Substitutions in a nanobody against a PqqD family protein

The target is a PqqD family protein from Sphingomonadales, possibly just one domain of it: MKQIANDRKITKSGNHVETLVDDEIVLMHIDSGKFFSLSETSRRMWELLGEHDTLPSLVDAMAAEYEVKRGQCEAELTSVLLDLQERTLVTVS

The starting nanobody, numbered sequentially like the target, is: QVQLVESGGGLVQPGGSLRLSCAASGFTFSDSTLAWFRQAPGKEREGVSWLSAFIGFKTYVDSVKDRFTISRHNANNTVYLQMNMLKPEDTAIYYCAAKSSSKFPGLPEDYDYWGQGTQVTVSS

Here is the predicted structure of the unmutated complex.
């Protein structure tokens, strides 16, 4: 199972344009033209990523806004962030 | 007692659509990862679609991407699989599955609860 080390910085890559459509954030990757959409909880995660650039900080912020066990939150966010990294929408450094 | 009950399977022509439903009871539905698996005769069971419990992240096996959509309706404890542009190779028994573990998407052995399956046959 892939992990994100707690001290790594997670930042939006800047390789995309984004717009709000019907309460979803639609991301278009500039180089590939591929679309990715974020809705409901995943949209909020994306918004918080601008203020929280480590996994523990992002998990803390999400768990403060939602009724969710911390371990579940961390596992799901890790999976989403790794998928976004693979799509080159975020960087982990 | 945990139950997962699939419905909506049947015979459909190529290019057609079906919507599978899976009614769940006996566990905390809103905290569970939900998935659809399928098994064609002579093949291994394969994952089709997954929906994470908290973030609502949806993923699909490549062969059904852009044709199938997973969704859940927490008020009635039901997960759905909308299947469009069906092809003969989609013919299989479709299983609804659920797990509370943190792994995502998870392998079949990671899933705690399984339905009995519903047959989908795509044939002219």
């Amino acid at each position: 199972m892939k992990q994100i080390a707690n001290d790594r910085k997670i930042t939006k890559s800047g390789n995309h344009v984004e717009t709000l459509v019907d309460d979803e954030i639609v991301l278009m990757h500039i180089d590939s033209g591929k679309f990715f959409s974020l809705s409901e909880t995943s949209r909020r995660m994306w918004e918080l990523l601008g203020e929280h650039d480590t996994l523990p900080s992002l998990v803390d912020a999400m768990a403060a806004e939602y009724e969710v066990k911390r371990g579940q939150c961390e596992a799901e966010l890790t999976s989403v962030l790794l998928d976004l990294q693979e799509r080159t929408l975020v960087t982990v450094s | 007692q945990v139950q997962l009950v699939e419905s909506g399977g049947g015979l459909v022509q190529p290019g057609g659509s079906l919507r599978l439903s899976c009614a769940a009871s006996g566990f905390t539905f809103s905290d569970s990862t939900l998935a659809w698996f399928r098994q064609a005769p002579g093949k291994e069971r394969e994952g089709v679609s997954w929906l994470s419990a908290f973030i609502g992240f949806k993923t699909y096996v490549d062969s059904v991407k852009d044709r199938f959509t997973i969704s859940r309706h927490n008020a009635n404890n039901t997960v759905y699989l909308q299947m469009n542009m069906l092809k003969p190779e989609d013919t299989a028994i479709y299983y609804c599955a659920a797990k509370s573990s943190s792994k995502f998407p998870g392998l079949p052995e990671d899933y705690d609860y399984w339905g009995q399956g519903t047959q989908v046959t795509v044939s002219s």

Nothing here is measured in a lab, since every structure and outcome comes from computer prediction.

The first trial makes two substitutions in the starting binder, F57S and K103H. Phe57, in CDR2, rests against the target's Val80, while Lys103, in CDR3, only grazes the target's Met1. In silico, the variant's affinity declines relative to the parent, and it has no reliable placement on the target. Trading an aromatic ring for a small polar group plausibly uncovers Val80, but either substitution could be responsible. The parent stays.

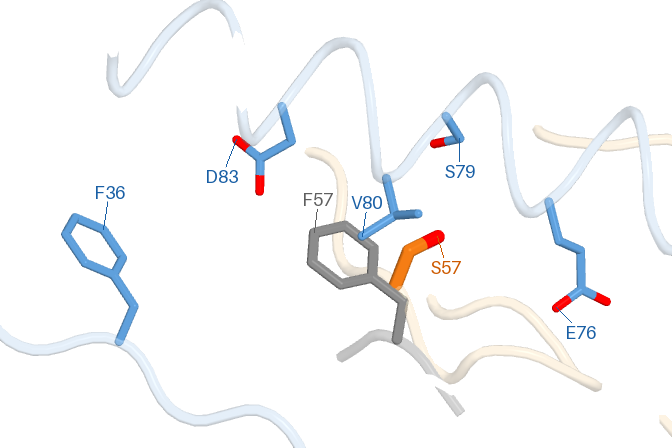
F57S near the target's Phe36, Val80 and Asp83, with the old side chain gray, the new one orange and target residues blue. Only one of the repeated predictions is pictured each time, with dashes for its possible hydrogen bonds; a bond that most other predictions lack is treated as absent in the text.

Next is F54N. The binder's Phe54, also in CDR2, sits among the target's Thr41, Met62, Tyr66, Val68 and Cys73, and its backbone hydrogen bonds to Glu76. Here F54N lowers predicted binding, and the complex becomes too uncertain to read contacts from. Those target residues form a largely hydrophobic pocket, which a short, polar amide probably fills poorly. The substitution is dropped.

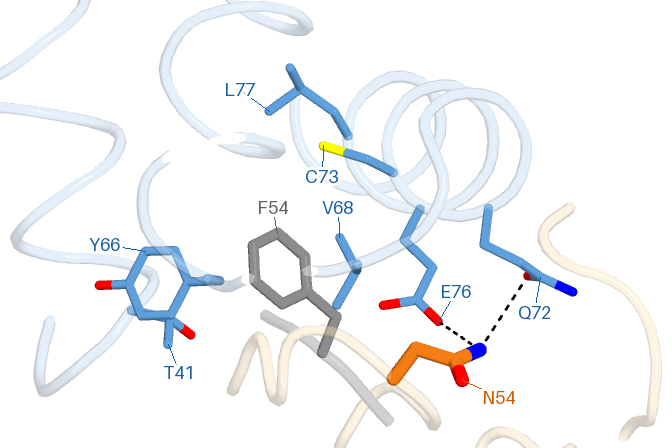
F54N with the target's Thr41, Tyr66, Val68, Cys73 and Glu76.

F54V and I55K are then tried together. Phe54 occupies the pocket just described, and its neighbor Ile55 lies against the target's Ser42, Glu76, Leu77 and Val80, with its own backbone hydrogen bond to Glu76. The pair impairs modelled binding, again leaving no trustworthy arrangement. Valine is hydrophobic but much smaller than phenylalanine, and lysine brings a charge into greasy surroundings. Either could do the damage, and neither is kept.

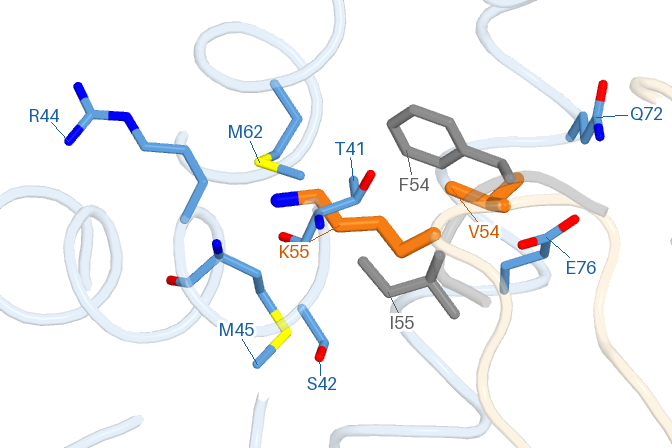
F54V and I55K laid onto the parent's pose, near the target's Thr41, Ser42, Met45, Met62 and Glu76.

F57Y adds a hydroxyl to the binder ring that rests on the target's Val80. In this variant, the predicted hold on the target is much stronger. Tyr57 keeps Val80, also reaches Leu38, Asp83 and Leu84, and hydrogen bonds to Asp83. Tyrosine seems to suit a spot where hydrophobic surface borders an acid, because the ring can cover the former while the hydroxyl pairs with the latter. This variant becomes the parent.

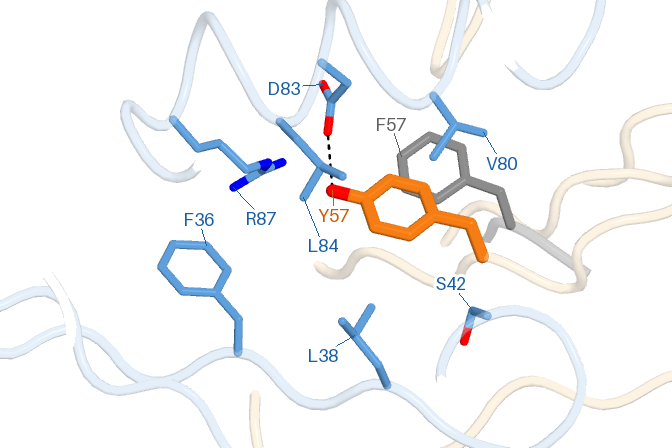
F57Y among the target's Leu38, Val80, Asp83 and Leu84.

F104W enlarges a CDR3 side chain that only brushes the target's Ser79. In silico, affinity improves over the parent. Trp104 lies against the target's Asp83, and CDR2 picks up contacts too: Tyr57 and Thr59 both meet the target's Phe36, and Thr59 meets Arg87. The benefit may come from a modest reseating of the binder as much as from the indole itself. F104W is carried forward alongside F57Y.

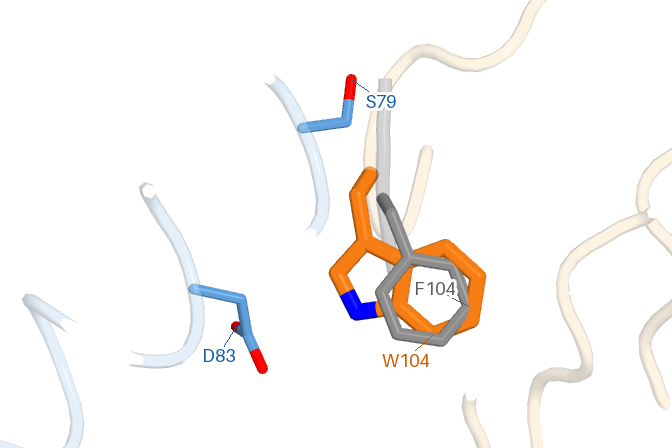
F104W beside the target's Ser79 and Asp83.

The following trial is S52F, in CDR2, where the binder's Ser52 touches and hydrogen bonds to the target's Glu76. Here the substitution sharply lowers predicted binding. Phe52 contacts Glu76, Ser79 and Val80, but the hydrogen bond is gone. Its neighbors shift as well: some gain contacts, while Ile55 leaves the target's Leu77, and Tyr57 and Thr59 leave Phe36. The likely problem is that a bulky ring deprives the carboxylate of a partner and displaces a well-fitted loop. The parent is retained.

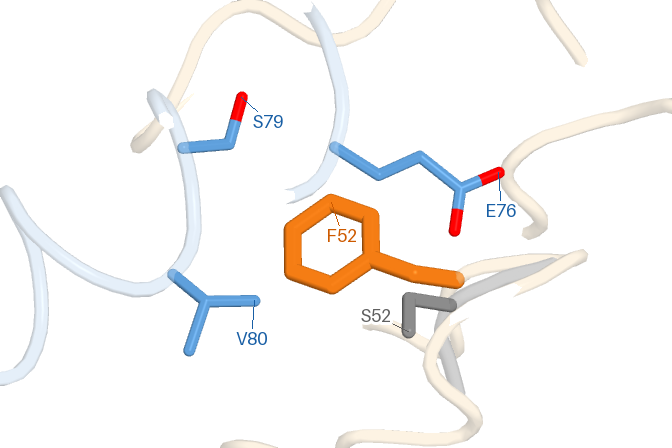
S52F next to the target's Glu76, Ser79 and Val80.

K58L changes a CDR2 lysine that makes only glancing contact with the target's Phe36. It turns out to impair modelled binding badly. Leu58 has no consistent target contact, the binder's Thr59 loses Phe36 and Arg87, and its Ser102 loses Glu76. These small changes don't really explain so large a drop, though lysine may help position the neighboring residues. Lys58 stays.

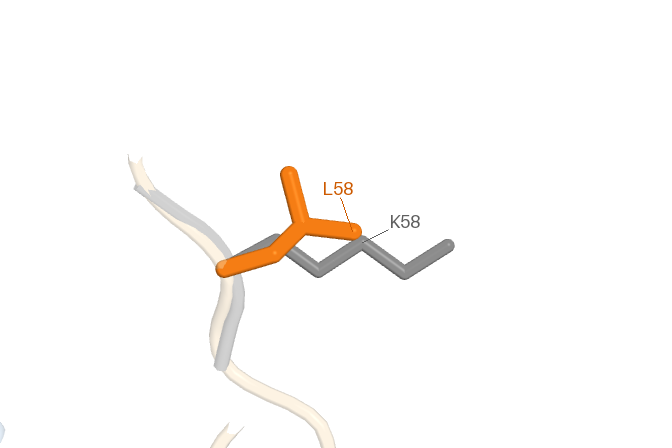
K58L, with no target residue close enough to be drawn.

Y57L replaces the binder tyrosine that now contacts the target's Phe36, Leu38, Val80, Asp83 and Leu84 and hydrogen bonds to Asp83. In the Y57L variant, the predicted hold is far weaker, and no dependable binding mode emerges. Leucine has neither the flat ring nor the hydroxyl, so hydrophobicity alone appears insufficient here, in line with tyrosine's advantage over phenylalanine. The parent keeps Tyr57.

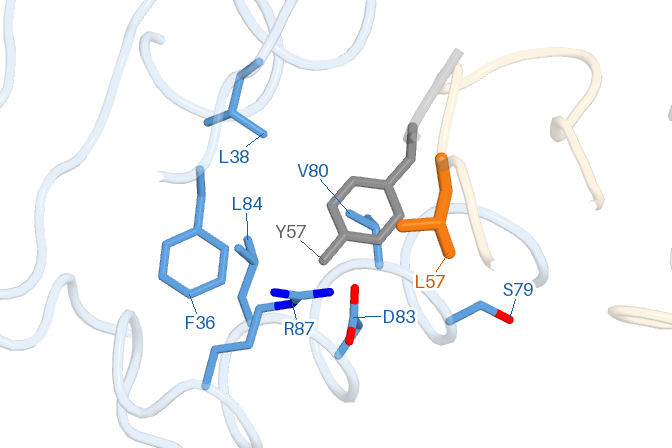
Y57L with the target's Phe36, Leu38, Val80, Asp83 and Leu84.

I55T and Y57W come as a pair. In the parent, Ile55 nestles against the target's Ser42, Met45, Glu76, Leu77 and Val80, with backbone hydrogen bonds to Ser42 and Glu76, while Tyr57 spans the patch around Asp83. In silico, affinity declines steeply, and the binder cannot be placed with any certainty. Threonine is smaller and more polar than isoleucine, and tryptophan is bulkier than tyrosine and lacks its hydroxyl. Both are plausible culprits, and both are discarded.

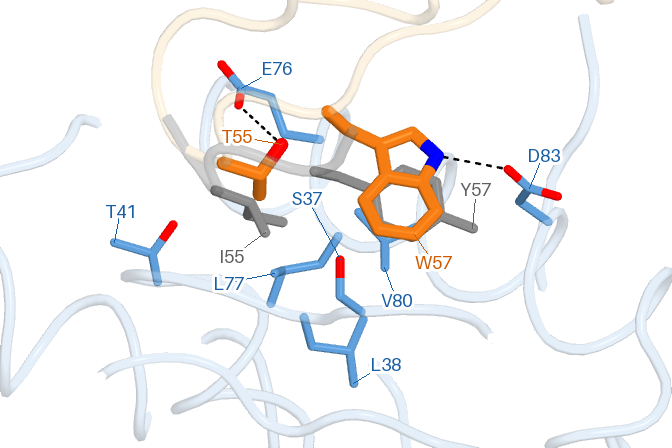
Y57W and I55T near the target's Leu38, Thr41, Leu77, Val80 and Asp83.

Another pair is I55L and W104N. Ile55 has the contacts just listed, and Trp104 leans on the target's Asp83. Here the substitutions raise predicted binding. Leu55 preserves isoleucine's contacts and backbone hydrogen bonds and adds the target's Thr41. Asn104 moves to the target's N-terminus, touching Met1 and Lys2 and hydrogen bonding to the Lys2 backbone. The binder's Trp50 also settles onto Ser79, Val80 and Asp83, although Thr59 gives up its packing with Phe36 and Arg87, and Ser102 loosens from Glu76.

Leucine's different branching may fit the hydrophobic surface better, or removing the large indole may make room for Trp50. The credit can't be divided, but position 104 evidently need not be aromatic. The new parent carries Leu55, Tyr57 and Asn104.

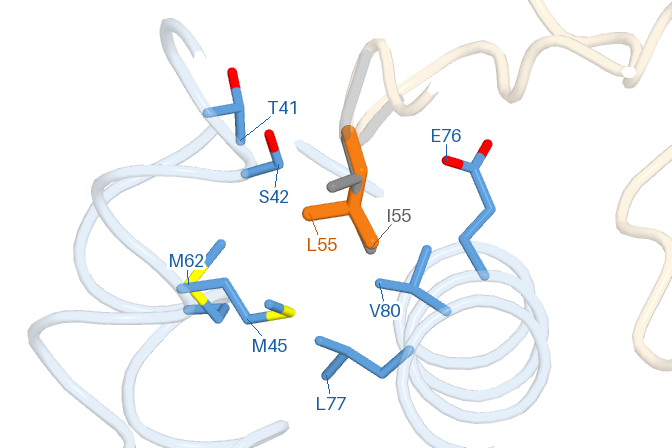
I55L among the target's Thr41, Ser42, Met45, Glu76, Leu77 and Val80.

S102P and K103Y alter adjacent CDR3 residues. Ser102 skims the target's Ala75, Glu76 and Ser79, and Lys103 now lies along Ala75 and Thr78. Together they impair modelled binding. Pro102 touches Ala75, and Tyr103 contacts Val80 and makes a backbone hydrogen bond to Ser79, but the binder's Trp50 loses Ser79, Val80 and Asp83. A stiffer, bulkier loop may meet the target helix differently, at Trp50's expense. The parent is unchanged.

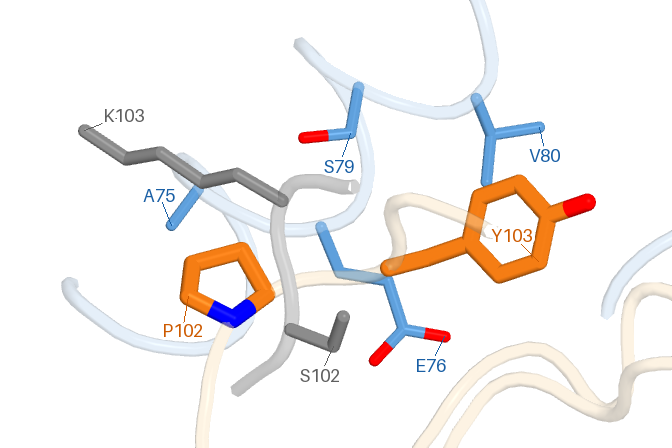
K103Y and S102P by the target's Ala75, Glu76, Ser79 and Val80, with the old binder laid onto the new pose.

K103Y is next combined with G106R. Lys103 starts against the target's Ala75 and Thr78, whereas Gly106, further along CDR3, has no regular contact. In this variant, the predicted hold is weaker. Tyr103 finds no stable partner, and Arg106 forms a salt bridge with the target's Asp83 but also approaches the like-charged Arg87. The binder's Thr59 regains Phe36, while Trp50 again comes off the helix. Nearby repulsion may offset the salt bridge, though the arginine's own effect isn't isolated. Neither substitution is kept.

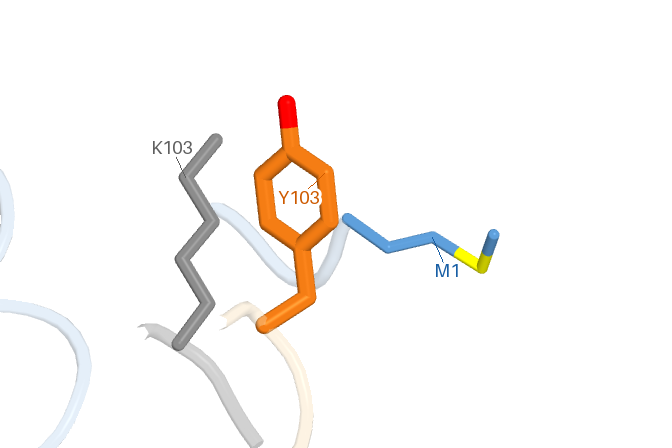
K103Y with the target's Met1, the old binder laid onto the new pose.

T33H and K103Y follow. The binder's Thr33, in CDR1, makes no lasting target contact, and Lys103 is as before. In silico, affinity falls far below the parent's. His33 presses against the target's Glu76, and Tyr103 just grazes Ser79. Trp50 loses Val80, and Thr59 loses the contact and hydrogen bond it has with Asp83 in the parent. Histidine may crowd the glutamate that CDR2 grips, although it is only seen together with the tyrosine. The pair is set aside.

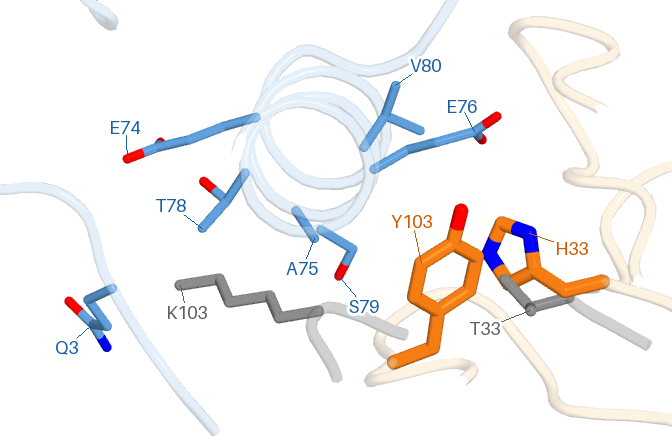
K103Y and T33H near the target's Ala75, Glu76, Thr78, Ser79 and Val80.

Then K103Y is tried alone, replacing the lysine that lies on the target's Ala75 and Thr78. Here it lowers predicted binding. Tyr103 makes a backbone hydrogen bond to Ser79 but leaves both of lysine's partners, and Trp50 loses Ser79, Val80 and Asp83. Lysine's slim, flexible chain probably follows this helix better than a ring does. K103Y could therefore account for much of the loss in its pairings, while the larger drop with T33H suggests an added cost from histidine. Lys103 remains.

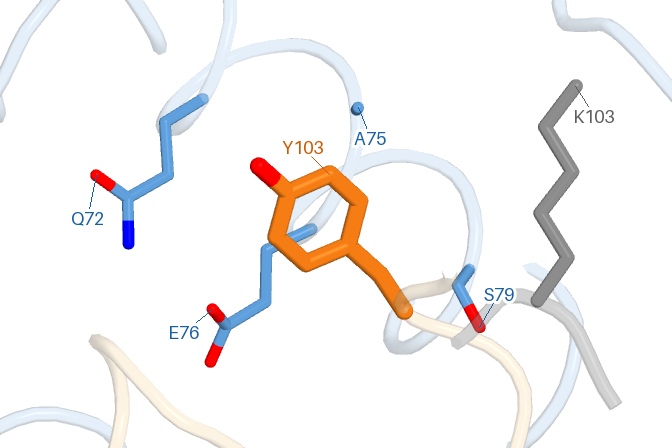
K103Y near the target's Gln72, Ala75, Glu76 and Ser79, with the old binder laid onto the new pose.

P105S replaces a CDR3 proline that sits against the target's Ser79. It severely impairs modelled binding. Ser105 makes no persistent contact, and although the binder's Ser102 gains Glu76, Trp50 once more loses its hold on Ser79, Val80 and Asp83. Proline probably provides both a compact nonpolar surface and a backbone constraint that shapes CDR3, and serine supplies neither. The proline is retained.

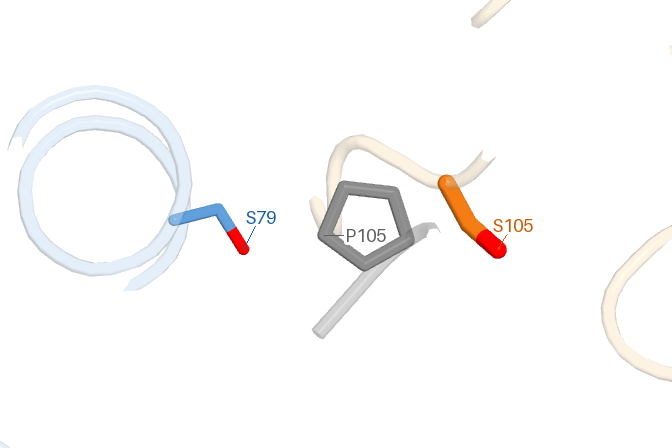
P105S beside the target's Ser79.

S102D puts an acid in place of the binder serine that lightly touches the target's Ala75, Glu76 and Ser79. In the S102D variant, the predicted hold is weaker. Asp102 only brushes Ala75, while Lys103 loses Ala75 and Thr59 loses its contact and hydrogen bond with Asp83. Repulsion from the target's nearby Glu76 is a reasonable guess at the cause. The parent stands.

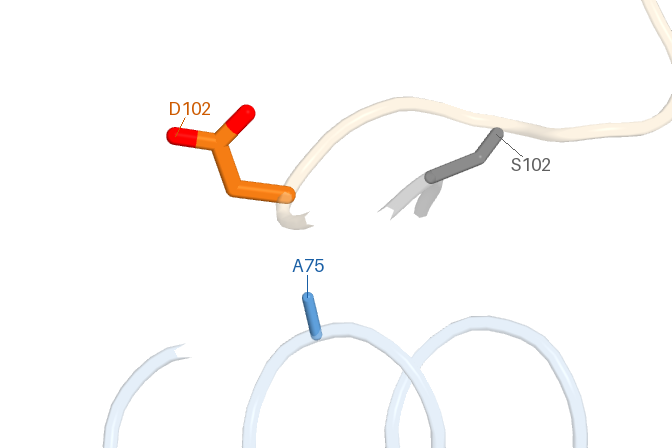
S102D by the target's Ala75, with the old binder laid onto the new pose.

S102G and P105V change that same lightly engaged serine and the proline resting on the target's Ser79. In silico, affinity declines relative to the parent. Gly102 skims Ala75 and Ser79, Val105 keeps the Ser79 contact, and Lys103 gains a backbone hydrogen bond to Ser79. However, the binder's Thr59 separates from Asp83, and its Asp110 from Met1. Both substitutions should loosen the loop. Valine's nonpolar contact may explain why the loss is milder than with P105S, but the glycine confounds that comparison. Neither is adopted.

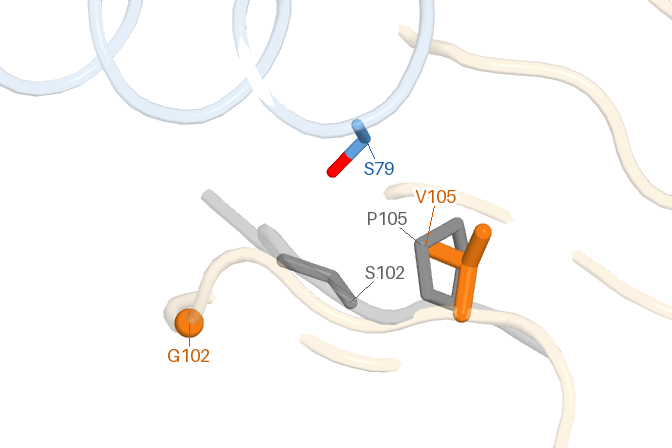
S102G and P105V near the target's Ser79.

The best design overall is thus the parent established by I55L and W104N. It differs from the start by I55L, F57Y and F104N, has a confidently modelled interface, and is predicted to bind far better.

Its sequence is: QVQLVESGGGLVQPGGSLRLSCAASGFTFSDSTLAWFRQAPGKEREGVSWLSAFLGYKTYVDSVKDRFTISRHNANNTVYLQMNMLKPEDTAIYYCAAKSSSKNPGLPEDYDYWGQGTQVTVSS

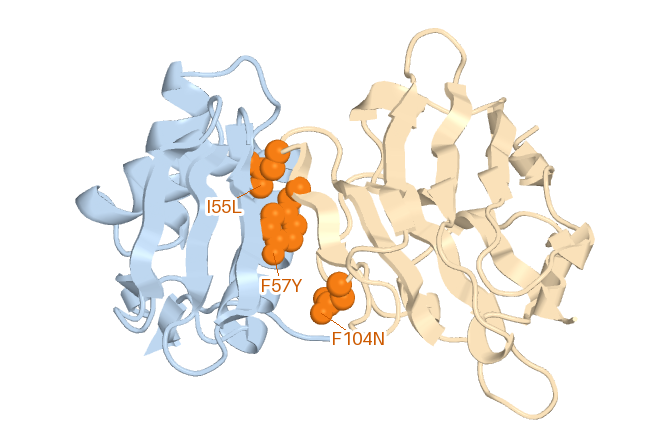
The final complex, with the target pale blue, the binder pale orange and the side chains that differ from the start as orange spheres.

For this target, the predictions favor an interface carried mainly by CDR2. That means a large hydrophobic ring at binder position 54 for the pocket around the target's Met62 and Tyr66, and an aliphatic residue at 55, leucine in the best design, against Met45, Leu77 and Val80. Tyrosine at 57, covering Val80 while hydrogen bonding to Asp83, gives the clearest single gain. A small hydrogen bond donor at 52 joins the backbone of residues 53 to 55 in holding the target's Glu76.

Around that core, the predictions favor Lys58, a small neutral Ser102, Lys103 and Pro105, with Trp50 seated on the target helix and Asn104 reaching the target's N-terminus. The binder's Thr59 hydrogen bonds to Asp83 and Arg87, its Asp62 pairs with Lys34, and its Lys65 bonds to the Phe35 backbone, though none of these three was varied. They disfavor bulk or negative charge near the target's Glu76, smaller or polar residues in the hydrophobic pockets, tyrosine at 103, and giving up the proline at 105.